The surface that the binder covered on its target, an Xcc1710-like domain-containing protein from Betaproteobacteria, ran from one helical patch across the edge of a sheet to another, mixing nonpolar side chains with charged ones. The binder was a 63-residue minibinder with three helices. All structures and binding outcomes described here came from a model, and none was measured.

Target sequence: MKIASQDNPDILKISRVTSICVDVGEAQITQPFFLGVNHPVNSWIAAMEKITVDAIEQLPLEQYELLLLGTGSKYTVLENDCMGFLSNAIPFEVMTTVSACRTFNIVAGEGRKVLLAALIGSENKTQE

Starting binder sequence: MGYLDRLWSELRRVLREYLGGSEESKRFVVEQYKRVYMKFGYDEEEARNMAENFLRQYLFRLQ

The binder's first helix lay against target Leu66, Glu93, Ile106 and Arg112, its second reached Glu93, and its third followed the target from Asn80 to Ser99. Each trial made one or more replacements in the best design so far, called the template.

The first trial put methionine in place of Trp8, and the predicted consequence was strengthened binding. From the first helix, tryptophan had rested against target Leu66, Pro91 and Glu93 and hydrogen-bonded to the glutamate. Methionine only grazed Glu93, so the contacts did not explain the gain, though the bulky ring may have fitted awkwardly. Met8 entered the template.

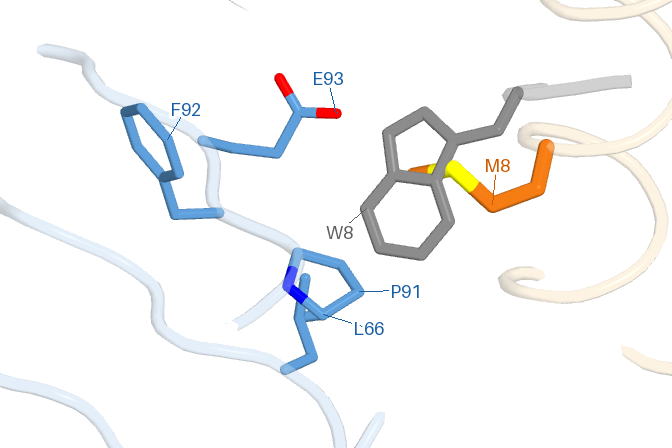
Methionine (orange) in place of Trp8 (gray), with target Leu66, Pro91, Phe92 and Glu93 (blue). These views use one predicted model apiece and draw its polar contacts as dashes; the text goes by what most predictions agree on, which may be fewer bonds.

With lysine in place of Tyr37, phenylalanine in place of Tyr42 and glutamate in place of Arg61, the binder was predicted to bind worse than the template. Lys37 traded a hydrogen bond to target Glu93 for a salt bridge. Phe42, lacking a hydroxyl, lost the hydrogen bond to target Thr103, and Glu61 gave up one to the backbone of target Ser87. Binder Tyr3 gained contacts, but the set was dropped, with no single replacement identifiable as the cause.

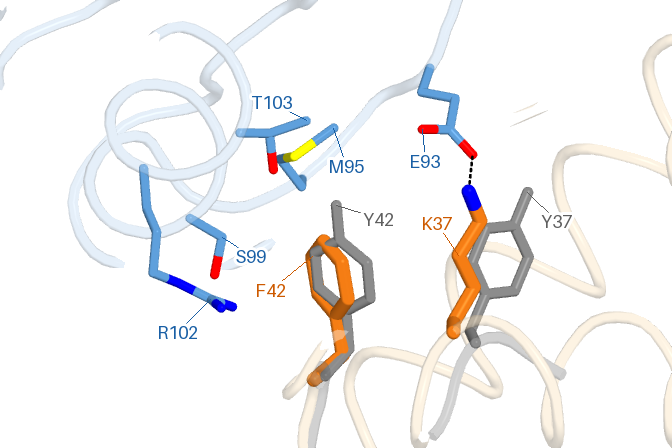
Phenylalanine in place of Tyr42 and lysine in place of Tyr37, with target Glu93, Met95, Ser99 and Thr103.

Given serine in place of Gly2, the complex was expected to form about as readily. Glycine had only brushed target Glu110, while serine hydrogen-bonded to target Arg112. A bond so near the chain's end may have been worth little, and the template kept glycine.

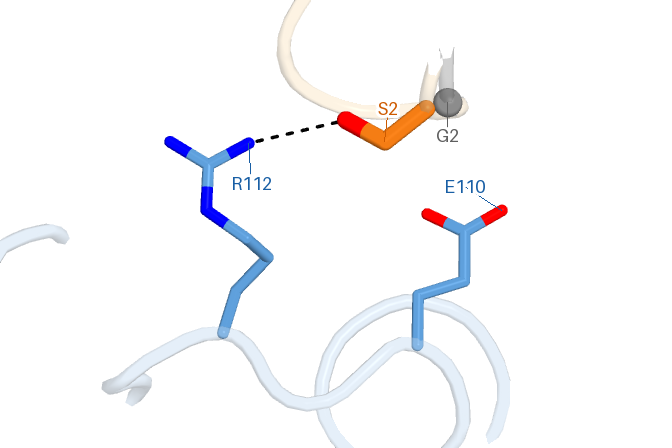
Serine in place of Gly2, with target Glu110 and Arg112.

Asparagine in place of Tyr3 weakened predicted binding. Tyrosine had covered target Ile106 and Val107, with its backbone hydrogen-bonded to Glu110. The small, polar asparagine held no lasting contact, and binder Asp5 lost its salt bridge to target Arg112. The ring, which apparently anchored this end of the first helix, stayed.

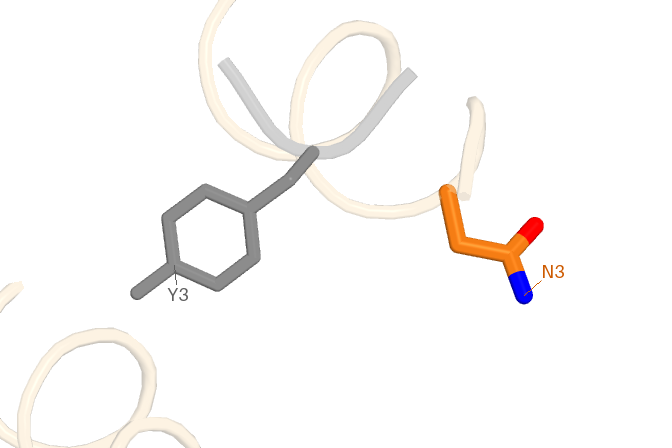
Asparagine in place of Tyr3, with the old binder laid onto the new pose and no target residue near enough to draw.

Relative to the template, a binder with glutamate in place of Tyr37 was predicted to bind far worse. Tyrosine had reached from the second helix to lie against target Glu93 and hydrogen-bond to it. The variant could not be placed reliably, but repulsion between the two carboxylates was a plausible cause. Tyr37 remained.

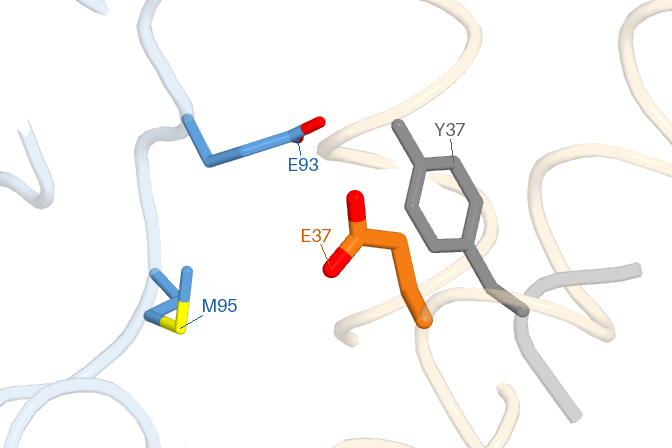
Glutamate in place of Tyr37, laid onto the earlier design's pose, with target Glu93 and Met95.

With arginine in place of Leu4, the modelled complex formed about as readily. Leucine had nestled against target Leu66, Val107 and Arg112. Arginine kept Leu66 and exchanged the others for a salt bridge with Glu93, seemingly an even trade. The template was unchanged.

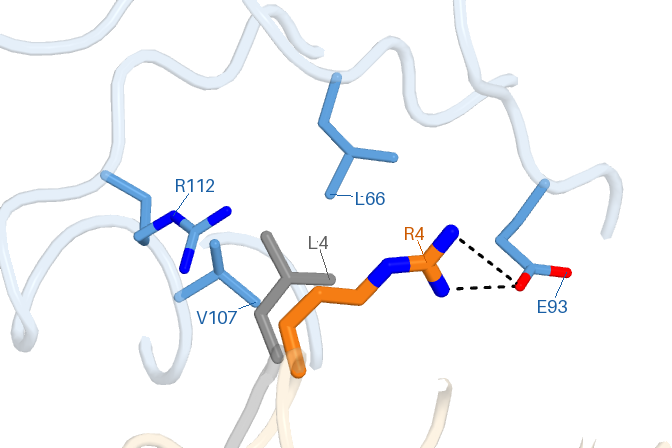
Arginine in place of Leu4, with target Leu66, Glu93, Val107 and Arg112.

The computed consequence of isoleucine in place of Leu11 was weakened binding. Leucine had scarcely reached target Glu93, and isoleucine made no persistent contact, a difference too small to explain the result. Isoleucine branches close to the backbone and may have suited the first helix less well. Leucine was retained.

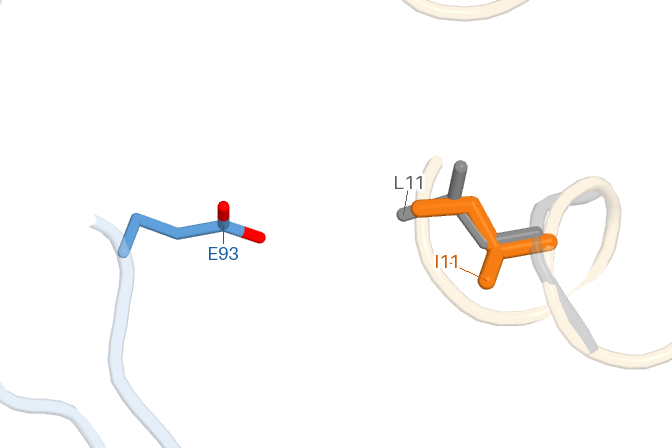
Isoleucine in place of Leu11, with target Glu93.

A binder with glutamate in place of Asp5, methionine in place of Arg56 and histidine in place of Phe60 was expected to bind far worse. Glu5 preserved the salt bridge to target Arg112. In the third helix, Met56 still touched target Met83 but lost arginine's hydrogen bonds to Asn80 and the Leu78 backbone. His60 stayed against target Met83 and Gly84 and hydrogen-bonded to Asn80. The lost arginine bonds and the more polar ring were both suspects, but neither was isolated, and the set was discarded.

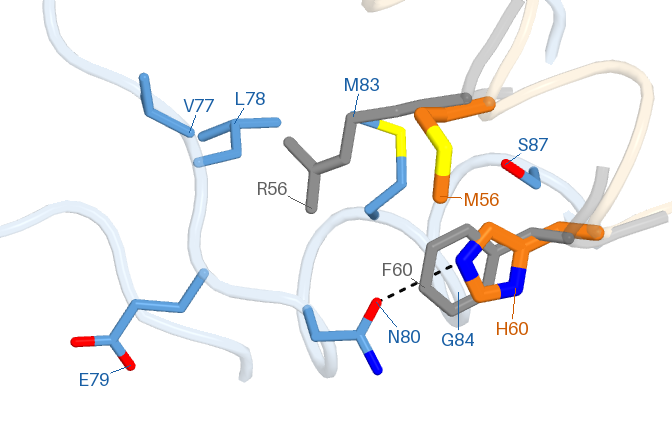
Histidine in place of Phe60 and methionine in place of Arg56, with target Leu78, Asn80, Met83 and Gly84.

Once histidine stood in place of Met50, the complex was predicted to form far less readily. Methionine, in the third helix, had lain against target Met95. No trustworthy arrangement emerged for the variant, but a rigid, polar ring was probably a poor substitute for a flexible, nonpolar chain. Met50 stayed.

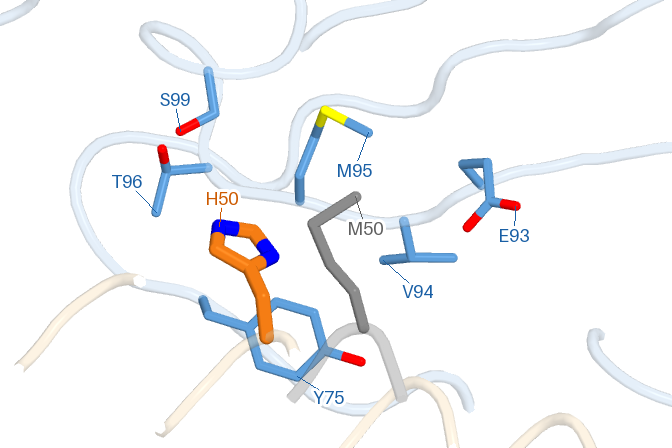
Histidine in place of Met50, with target Glu93, Val94 and Met95.

Proline in place of Glu46 weakened modelled binding. Glutamate had fitted against target Met95, Thr96 and Ser99, hydrogen-bonding to the Thr96 backbone and to both hydroxyls. Proline maintained none of this and may also have disturbed the third helix, so it was not adopted.

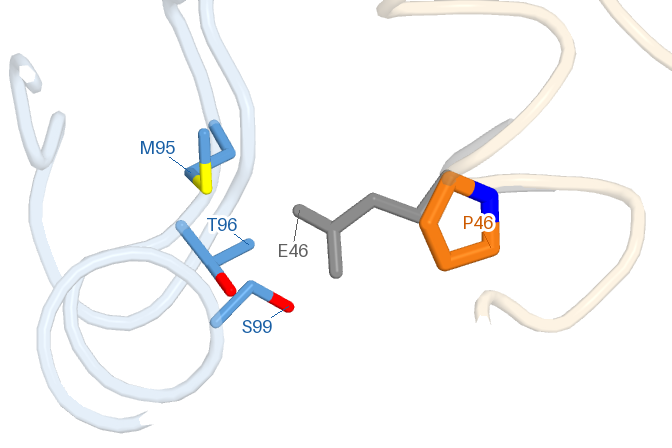
Proline in place of Glu46, with target Met95, Thr96 and Ser99.

Relative to the template, phenylalanine in place of Tyr3 was predicted to bind better. The contacts were unchanged, with the ring on target Ile106 and Val107 and the backbone bonded to Glu110. Taken with the asparagine result, this suggested that the nonpolar patch favored a ring and had no use for the hydroxyl. Phe3 was carried forward.

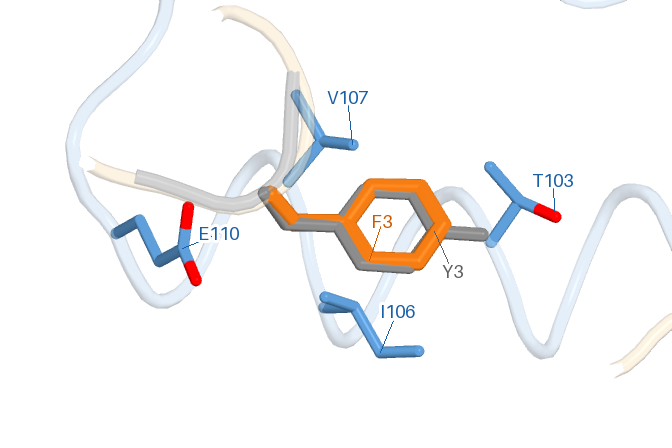
Phenylalanine in place of Tyr3, with target Ile106, Val107 and Glu110.

With arginine in place of Phe60, the complex was expected to form less readily. Phenylalanine had spread across target Asn80, Met83 and Gly84, where glycine's lack of a side chain leaves room for a flat ring. Arginine kept only Met83, and binder Arg61 slipped off target Ser87. The lost coverage probably mattered, and Phe60 remained.

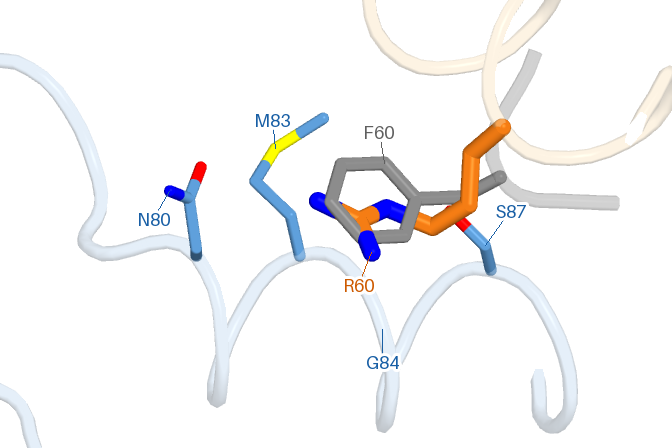
Arginine in place of Phe60, with target Asn80, Met83, Gly84 and Ser87.

Methionine in place of Leu4 left predicted binding about the same. It touched target Leu66 and Val107, as leucine had, but not Arg112, and binder Phe3 lost touch with Val107. The position seemed to accept any of the three side chains that reached Leu66. Leucine stayed in the template.

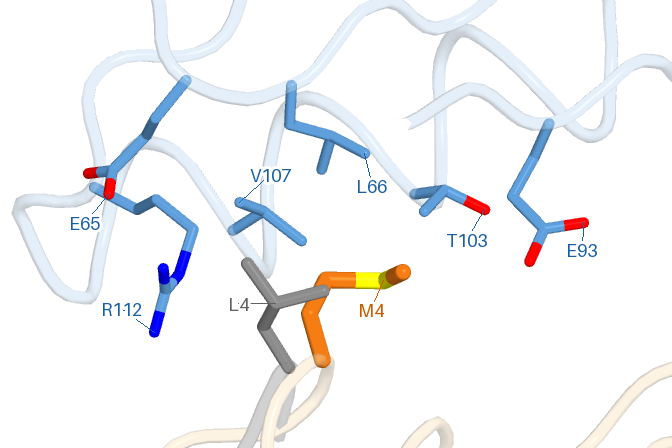
Methionine in place of Leu4, with target Leu66, Val107 and Arg112.

A binder with tryptophan in place of Asp5 was computed to bind worse. Aspartate had formed a salt bridge with target Arg112, which the uncharged ring only skimmed, and binder Phe3 again left target Val107. Bulk apparently could not substitute for charge, so aspartate was kept.

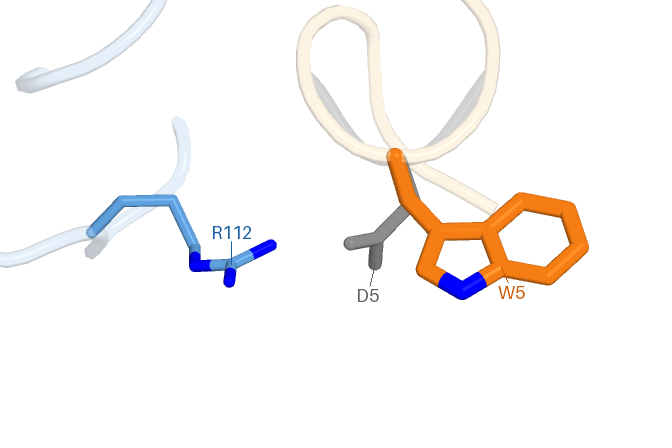
Tryptophan in place of Asp5, with target Arg112.

Given lysine in place of Asp5, the modelled complex formed less readily. The salt bridge vanished, and lysine found no stable partner, as might be expected of a positive charge near target Arg112. The template held on to Asp5.

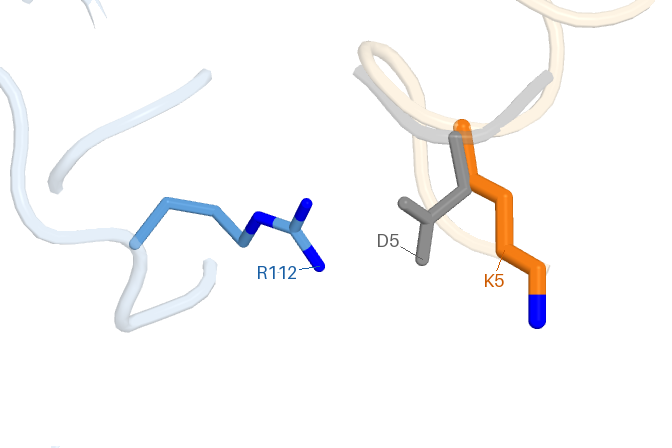
Lysine in place of Asp5, with target Arg112.

The predicted consequence of alanine in place of Leu15 was strengthened binding. Neither residue kept contact with the target, so the interface offered no explanation. Alanine favors helices and might have helped the first helix settle against the rest of the binder. Ala15 joined the template.

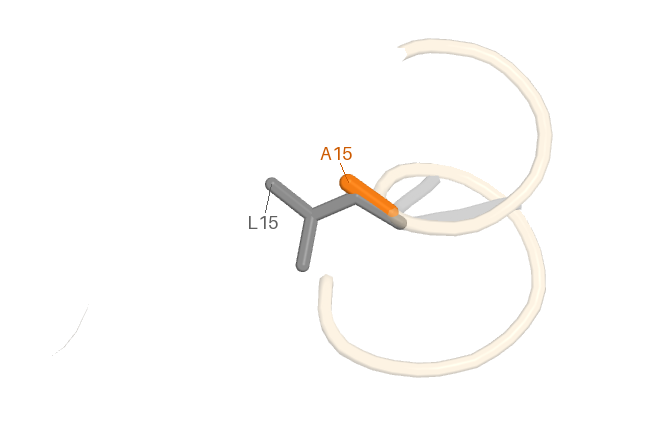
Alanine in place of Leu15, with no target residue near enough to draw.

With methionine in place of Leu4, arginine in place of Met8 and glutamine in place of Leu62, the binder was predicted to bind better than the template. Met4 lay against target Leu66 and Glu93, giving up Val107 and Arg112. Where methionine had only grazed target Glu93, Arg8 formed a salt bridge with it and hydrogen-bonded to the Phe92 backbone. Unlike leucine, Gln62 in the tail reached target Asn88 and bonded to it through its own backbone. Arg8 suited this acidic strand edge chemically, but its contribution was not isolated. All three were carried forward.

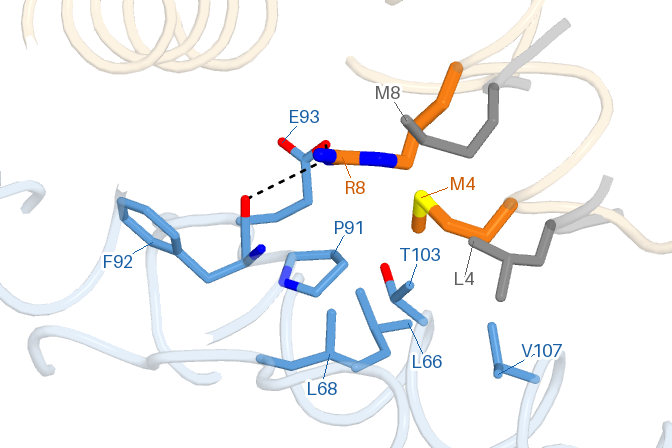
Methionine in place of Leu4 and arginine in place of Met8, with target Leu66, Phe92, Glu93 and Val107.

With asparagine in place of Gln62, the complex was expected to form about as readily. The shorter amide lost glutamine's contacts with target Asn88, which suggested that they added little. Gln62 was retained.

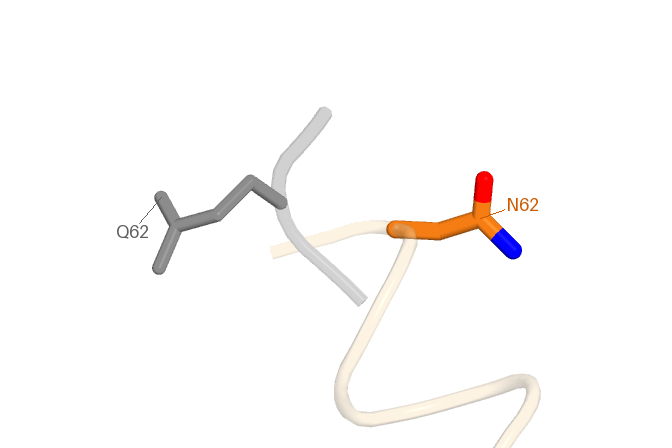
Asparagine in place of Gln62, with the old binder laid onto the new pose and no target residue near enough to draw.

The best design overall therefore carried Phe3, Met4, Arg8, Ala15 and Gln62. It was predicted to bind far better than the starting binder, with a confidently modelled interface.

Final binder sequence: MGFMDRLRSELRRVAREYLGGSEESKRFVVEQYKRVYMKFGYDEEEARNMAENFLRQYLFRQQ

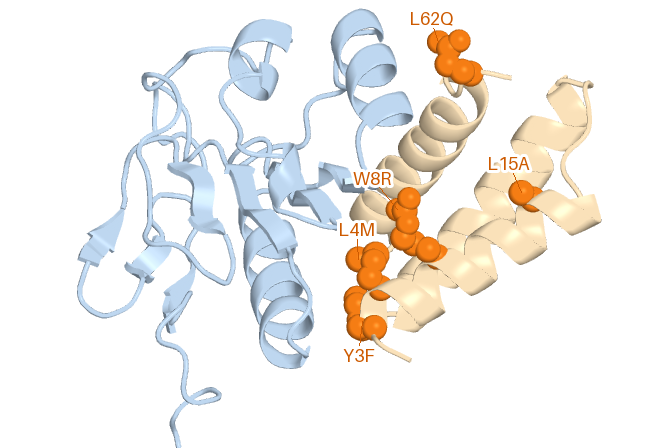
The whole final complex, with the target pale blue, the binder pale orange and the side chains that differ from the start as orange spheres.

The predictions favored a binder that matched each part of this surface. Nonpolar patches suited phenylalanine at binder position 3 against target Ile106, methionine at 50 against target Met95, and phenylalanine at 60 over target Met83 and Gly84. Polar sites suited an acid at binder position 5 facing target Arg112, tyrosine at 37 beside target Glu93, and glutamate at 46 bonding to target Thr96 and Ser99. Arginines at binder positions 8 and 56 bonded to the target's backbone, though each was tested only alongside other replacements. Away from the interface, alanine was preferred to leucine at 15, while positions 2, 4 and 62 tolerated the alternatives tried. The predictions disfavored like charges facing target Glu93 or Arg112, polar substitutes on the nonpolar patches, tryptophan at binder position 5 or 8, isoleucine at 11 and proline at 46.